The target was a bacterial mRNA interferase, a type of toxin that cleaves messenger RNA. The binder was an antibody Fv, with residues numbered sequentially along its heavy and light chains.

Target sequence: MVVKYTPKQKDIVYVDFNPTKGHEQKGYRPAVVISTDTFNKFTKMVIVCPITSNTKEFPTHYLLKETKQVTGSVLCEHIRSIDYEDRKVKFVEKMTDNDFSYVMSLLEACLSE

Starting design: VH: EVKLLESGPGLVQPSQTLSLTCTVSGFSVLLFLLSWVRQPPGKGLEWIAAIIGKRSKKYNSALKSRLSINRDTSKSQVFLKMNSLQTEDTAIYFCTRDPQQYGDDYWGPGTMVTVSS VL: DIQMTQSPPSLSASLGDKVTITCQASQDLRKALAWYQQKPGKAPRQLIRYSSKLSLGTPSRFSGSGSGRDFSFSISNVASEDIASYYCLQIYSPPTFGAGTKLEIK

The site comprised a helical stretch of the target from Asn98 to Ala109, the nearby Ser112 and Glu113, and a largely looped segment from Thr55 to Thr67, with Leu63 on a strand. All structures were modeled, so every effect on binding was computed rather than measured.

## Variant 1: heavy L31D + light Y92L

Heavy L31D + light Y92L was predicted to destabilize the complex relative to the starting design. The edits put a negative charge in place of a hydrophobic residue in CDR-H1 and removed an aromatic ring from CDR-L3. Neither design could be placed reliably on the target, so contacts offered no explanation, and the two edits could not be separated.

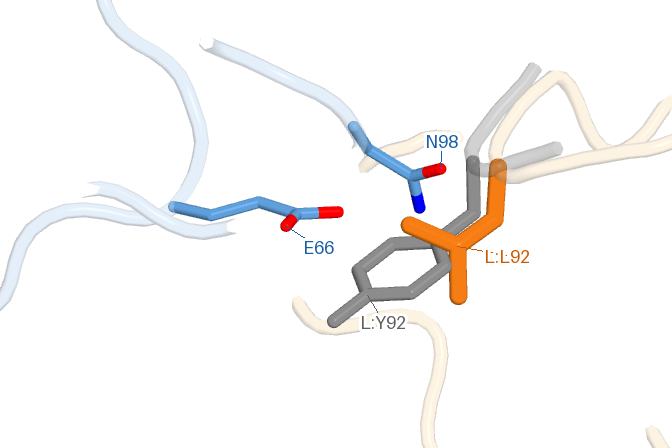
Light Y92L near target Glu66 and Asn98, with the old binder laid onto the new pose, the old side chain in gray, the new one in orange and target residues in blue. Throughout, dashed lines are the polar contacts of just the one model drawn; the discussion ignores those that don't recur across predictions.

## Variant 2: light R30S

Light R30S, in CDR-L1, was also predicted to destabilize the complex. Serine lacks the reach and positive charge of arginine, but with the binding mode still uncertain, no particular lost interaction could be blamed.

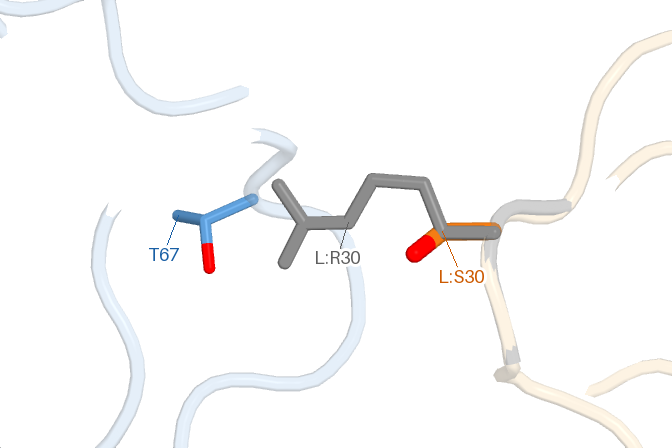
Light R30S near target Thr67, with the old binder laid onto the new pose.

## Variant 3: heavy K58G

For heavy K58G, in CDR-H2, the prediction was a less stable complex. Glycine removes the side chain and loosens the backbone, either of which might have mattered, although the models again gave no dependable contacts. The starting design remained the best design so far.

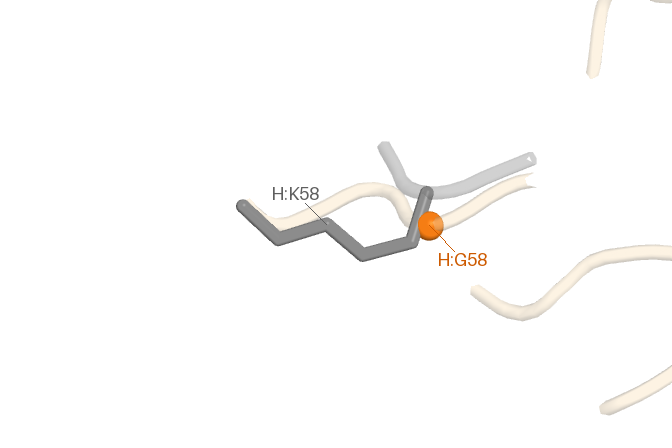
Heavy K58G, with the old binder laid onto the new pose and no target residue close enough to be drawn.

## Variant 4: light Y92M

Light Y92M was predicted to stabilize the complex and became the best design so far. The Fv now adopted a credible pose, in which light Met92 lay against target Glu66. A flexible methionine can adapt to the nonpolar stem of a glutamate, which may have helped. The earlier leucine at this position was not a clean comparison, because it had come with a heavy-chain edit.

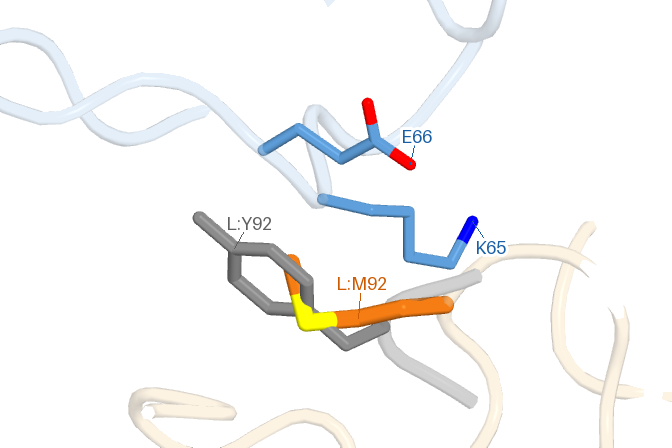
Light Y92M beside target Lys65 and Glu66.

## Variant 5: heavy I52L + K58R

Heavy I52L + K58R brought further predicted stabilization, and both edits were carried forward. In CDR-H2, Ile52 had rested on target Tyr102 and Leu106. Leu52 kept these contacts, added packing against Ser105 and hydrogen-bonded to that serine through its own backbone. Heavy Lys58 had hydrogen-bonded to target Asn98 and Ser101, whereas Arg58 lay against Asn98 and bonded to its backbone.

The unedited heavy Ser56 also gained hydrogen bonds to target Ser105 and the Ser101 backbone, along with packing on Tyr102. This suggested that the whole loop had settled more closely onto the helix, although neither edit could be credited alone.

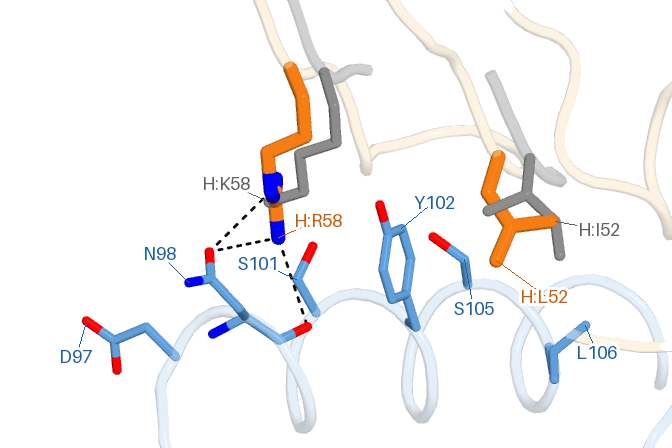
Heavy I52L + K58R with target Asn98, Ser101, Tyr102, Ser105 and Leu106.

## Variant 6: heavy S56E + G103N

Heavy S56E + G103N was predicted to destabilize the complex. Heavy Ser56 had formed a network of hydrogen bonds with target Ser101 and Ser105, and Glu56 lost all of them, merely resting against Ser101 and Tyr102. In CDR-H3, Asn103 kept the glycine's backbone bond to target Glu57 and added packing there, while light Ser93 lost contact with target Asn98. The likeliest cause was that a long, charged side chain could not replace a small hydroxyl close to the helix, though this edit was not tested alone.

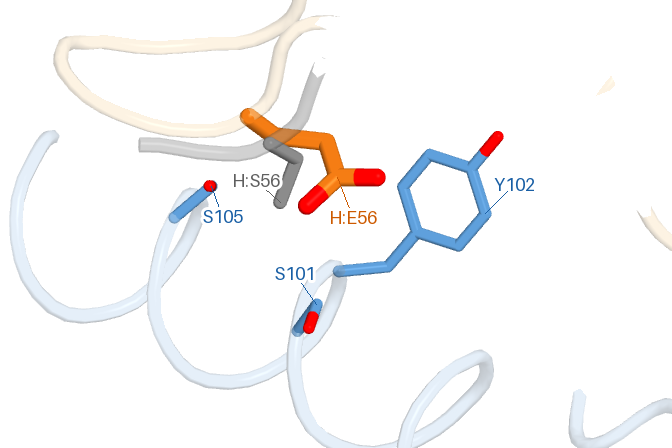
Heavy S56E beside target Ser101, Tyr102 and Ser105.

## Variant 7: heavy Y102L + light R30K + I91F + M92F

Destabilization was predicted for heavy Y102L + light R30K + I91F + M92F. Heavy Tyr102, in CDR-H3, had spread across target Glu57, Phe58 and Pro59, whereas the leucine touched Glu57 and Leu63. Light Arg30 had packed on target Thr67 and bonded to its backbone, but Lys30 only grazed Thr67 and Lys68. The phenylalanines at light 91 and 92 kept the existing contacts with target Lys65 and Glu66, respectively, and light Ser93 again left Asn98. With several contacts changing together, the cost could not be assigned to one edit.

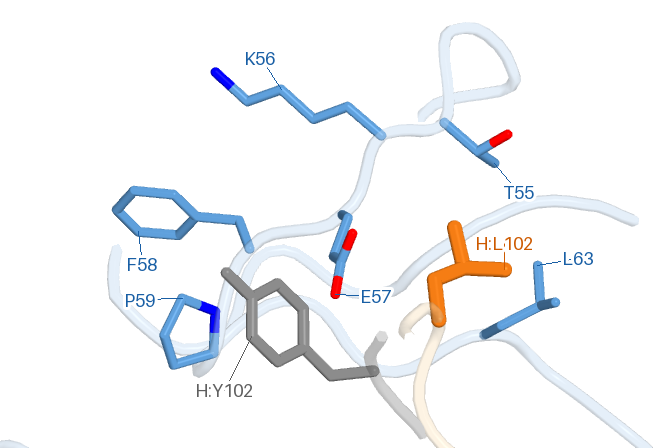
Heavy Y102L with the target loop from Thr55 to Pro59 and with Leu63.

## Variant 8: heavy L33Y

Heavy L33Y was predicted to destabilize the complex greatly. Leu33, in CDR-H1, had packed against target Tyr102, and with tyrosine in its place the Fv no longer had a reliable pose. The larger ring probably could not be accommodated beside the target's own tyrosine.

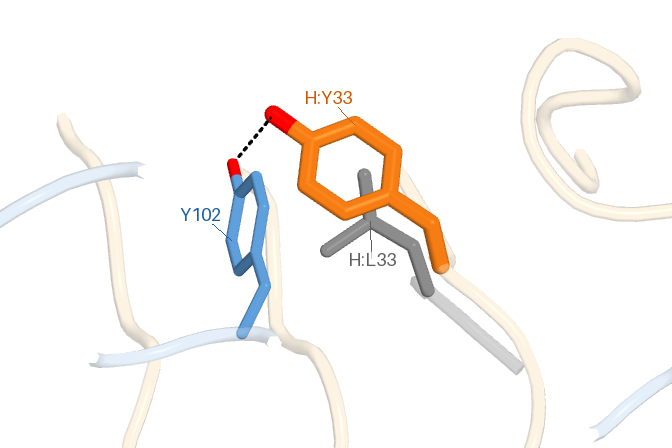
Heavy L33Y beside target Tyr102.

## Variant 9: heavy L52R + light Y50F

With heavy L52R + light Y50F, the complex was predicted to be much less stable. Heavy Leu52 had covered target Tyr102, Ser105 and Leu106, and light Tyr50, in CDR-L2, had lain against target Leu63. The variant had no well-defined pose. Forcing a charged arginine onto a largely hydrophobic patch seemed a more probable cause than removing a tyrosine hydroxyl, but the pair left this unresolved.

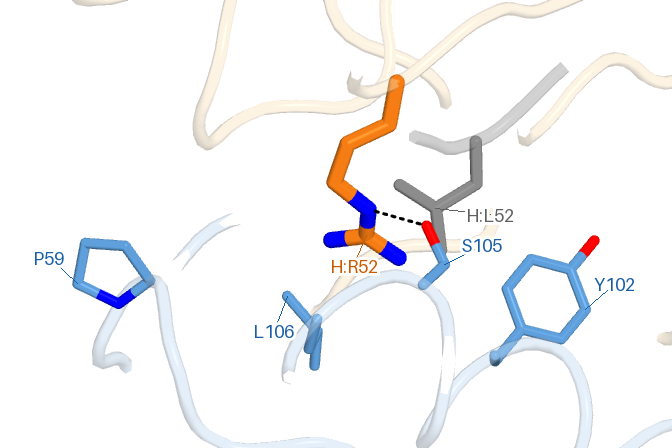
Heavy L52R with target Pro59, Tyr102, Ser105 and Leu106.

## Variant 10: light R30Y

Light R30Y caused a large predicted destabilization. Arg30 had reached the backbone of target Thr67 and packed against that residue, whereas the tyrosine variant could not be positioned with confidence. Taken with the earlier serine, this suggested a preference for a long, flexible, positively charged hydrogen-bond donor.

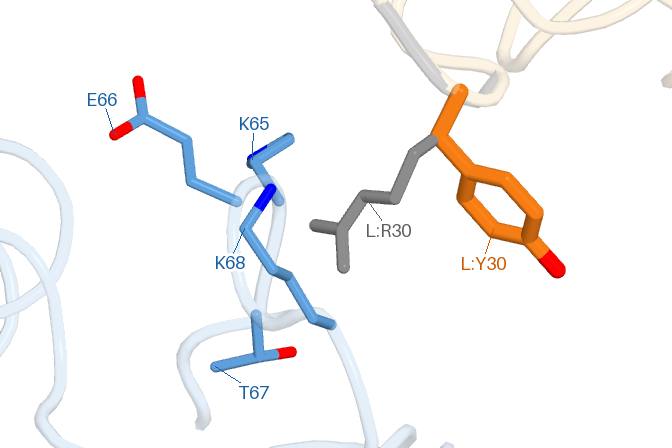
Light R30Y near target Lys65, Glu66, Thr67 and Lys68, with the variant laid onto the earlier design's pose.

## Variant 11: heavy L31Q

Heavy L31Q was likewise predicted to destabilize the complex severely. Leu31 had only brushed target Pro59, Thr60, Leu106 and Ala109, yet glutamine left the binding mode undefined. Such faint contacts did not account for the size of the effect. One possibility was that this mostly nonpolar surface disfavored a polar neighbor, which would also fit the aspartate in the first variant.

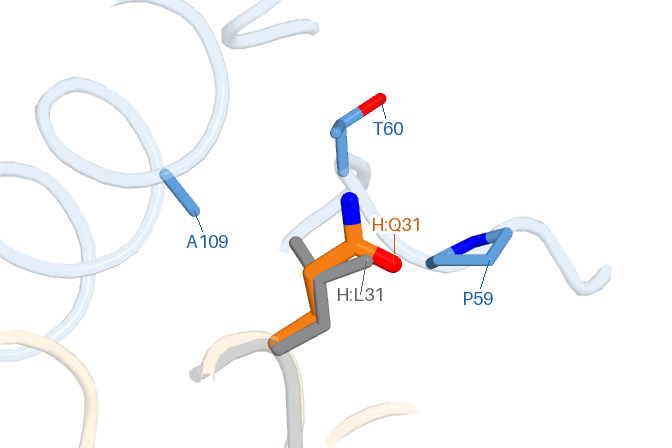
Heavy L31Q near target Pro59, Thr60 and Ala109.

## Variant 12: heavy L30V + L33S + Y102R + light Y50E

Heavy L30V + L33S + Y102R + light Y50E was predicted to leave stability essentially unchanged and was not carried forward. Heavy Arg102 gave up the tyrosine's contacts with target Phe58 and Pro59, but formed a salt bridge with Glu57, bonded to the Thr55 backbone and touched Leu63. Light Glu50 still packed on Leu63 but brought a like charge close to Glu57.

Heavy Val30 kept the contact with target Glu113 and lost that with Ala109, and heavy Ser33 scarcely reached target Tyr102. Heavy Leu52, Lys54 and Ser56 each lost a hydrogen bond, while light Ala32 gained packing on target Lys65. Gains and losses apparently cancelled. In this combination, a small residue at heavy 33 was tolerated where tyrosine had not been.

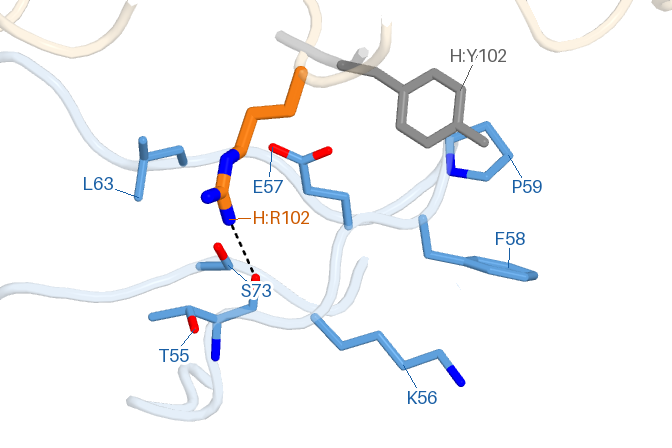
Heavy Y102R with target residues Thr55 to Pro59, Leu63 and Ser73.

## Variant 13: light A32F

Light A32F was predicted to stabilize the complex and became the best design so far. Ala32, in CDR-L1, had made no persistent contact, whereas the phenylalanine packed against target Leu63 and Lys65. Light Ile91 exchanged its packing on Lys65 for a backbone hydrogen bond to it. The contacts of heavy Leu33 with target Tyr102 and light Met92 with target Glu66 were lost. The ring probably filled unused space against the leucine and the lysine's hydrocarbon stem, outweighing these losses.

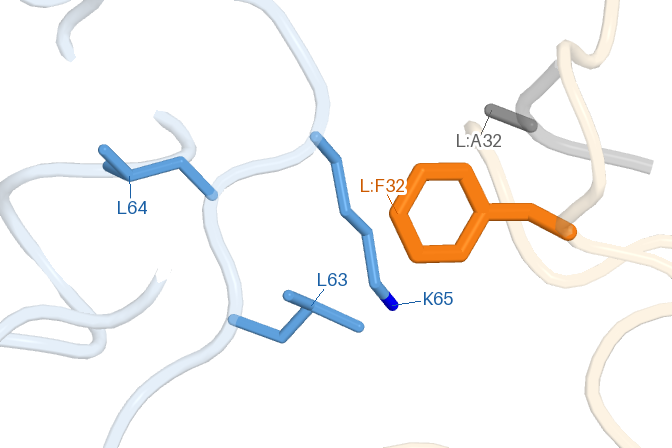
Light A32F with target Leu63, Leu64 and Lys65.

## Variant 14: heavy L34V + P99L + light R30K + M92F

The prediction for heavy L34V + P99L + light R30K + M92F was a more stable complex, and all four edits were kept. Light Arg30 had by now bonded to the backbone of target Leu64, and Lys30 instead bonded to the backbones of Lys65 and Thr67. Light Met92 had only skimmed Lys65, whereas Phe92 packed on both Lys65 and Glu66.

Heavy positions 34 and 99 had no lasting target contact before or after, so any contribution was presumably indirect. Heavy Tyr102 moved from target Phe58 and Pro59 to Leu63, and heavy Gly103 lost its bond to Glu57. Both light edits had also appeared in variant 7, which was predicted to be destabilizing. Their value may therefore have depended on the neighboring Phe32, or been masked there by the other edits.

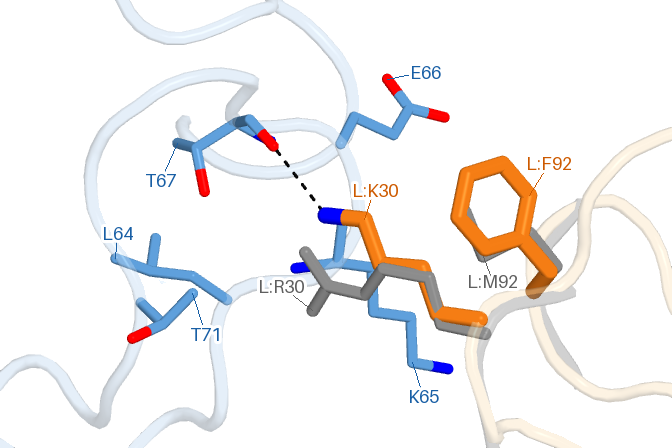
Light R30K + M92F with target Leu64, Lys65, Glu66, Thr67 and Thr71.

## Variant 15: light S93N

Light S93N was predicted neither to stabilize nor to destabilize the complex appreciably, and it was not kept. Ser93, in CDR-L3, had no consistent contact at this stage, while Asn93 packed on target Asn98 and hydrogen-bonded to Tyr102. Heavy Leu30 and Arg55 gained packing on target Ala109 and Glu108, respectively. However, heavy Arg58 lost a hydrogen bond to Asn98 and light Ile91 lost its bond to Lys65, so the new interactions seemed only to replace existing ones.

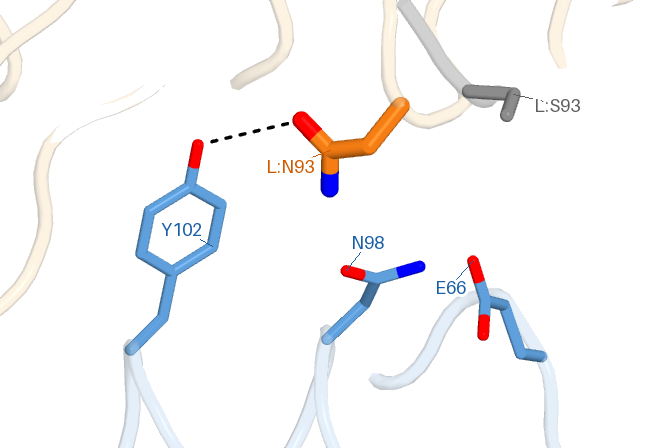
Light S93N with target Glu66, Asn98 and Tyr102.

## The resulting design and the preferences of the site

The best design overall was variant 14, which differed from the start by heavy L34V + I52L + K58R + P99L and light R30K + A32F + Y92F. Its interface was modeled with confidence, and its complex was predicted to be far more stable than that of the starting design.

Final design: VH: EVKLLESGPGLVQPSQTLSLTCTVSGFSVLLFLVSWVRQPPGKGLEWIAAILGKRSKRYNSALKSRLSINRDTSKSQVFLKMNSLQTEDTAIYFCTRDLQQYGDDYWGPGTMVTVSS VL: DIQMTQSPPSLSASLGDKVTITCQASQDLKKFLAWYQQKPGKAPRQLIRYSSKLSLGTPSRFSGSGSGRDFSFSISNVASEDIASYYCLQIFSPPTFGAGTKLEIK

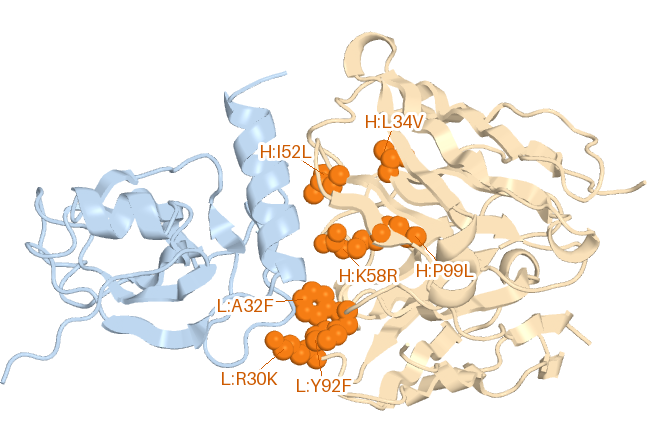
The whole final complex, with the target in pale blue, the binder in pale orange and side chains that differ from the start as orange spheres.

Along the target helix, the predictions favored compact hydrophobic residues bordered by hydrogen-bond donors. Leucines at heavy 31, 33 and 52 covered target Ala109, Tyr102 and Leu106, while a small hydroxyl at heavy 56 and an arginine at heavy 58 engaged Ser101, Ser105 and Asn98. Heavy Arg55 paired with target Glu108, and heavy Lys54 bonded to Ser112 and the Glu113 backbone, although neither position was varied.

On the target's strand and loops, the predictions favored aromatic packing and positive charge. Phenylalanine at light 32, against Leu63 and Lys65, was the clearest single gain there, and it was flanked by light Tyr50, light Phe92 and heavy Tyr102. A lysine or arginine at light 30 suited the backbone from Leu64 to Thr67, and light Arg49 and Lys53 formed salt bridges with target Glu57.

The predictions argued against glutamine at heavy 31, a bulky ring at heavy 33, and serine or tyrosine at light 30. On the weaker evidence of combined edits, they also disfavored charged side chains at heavy 31, 52 and 56.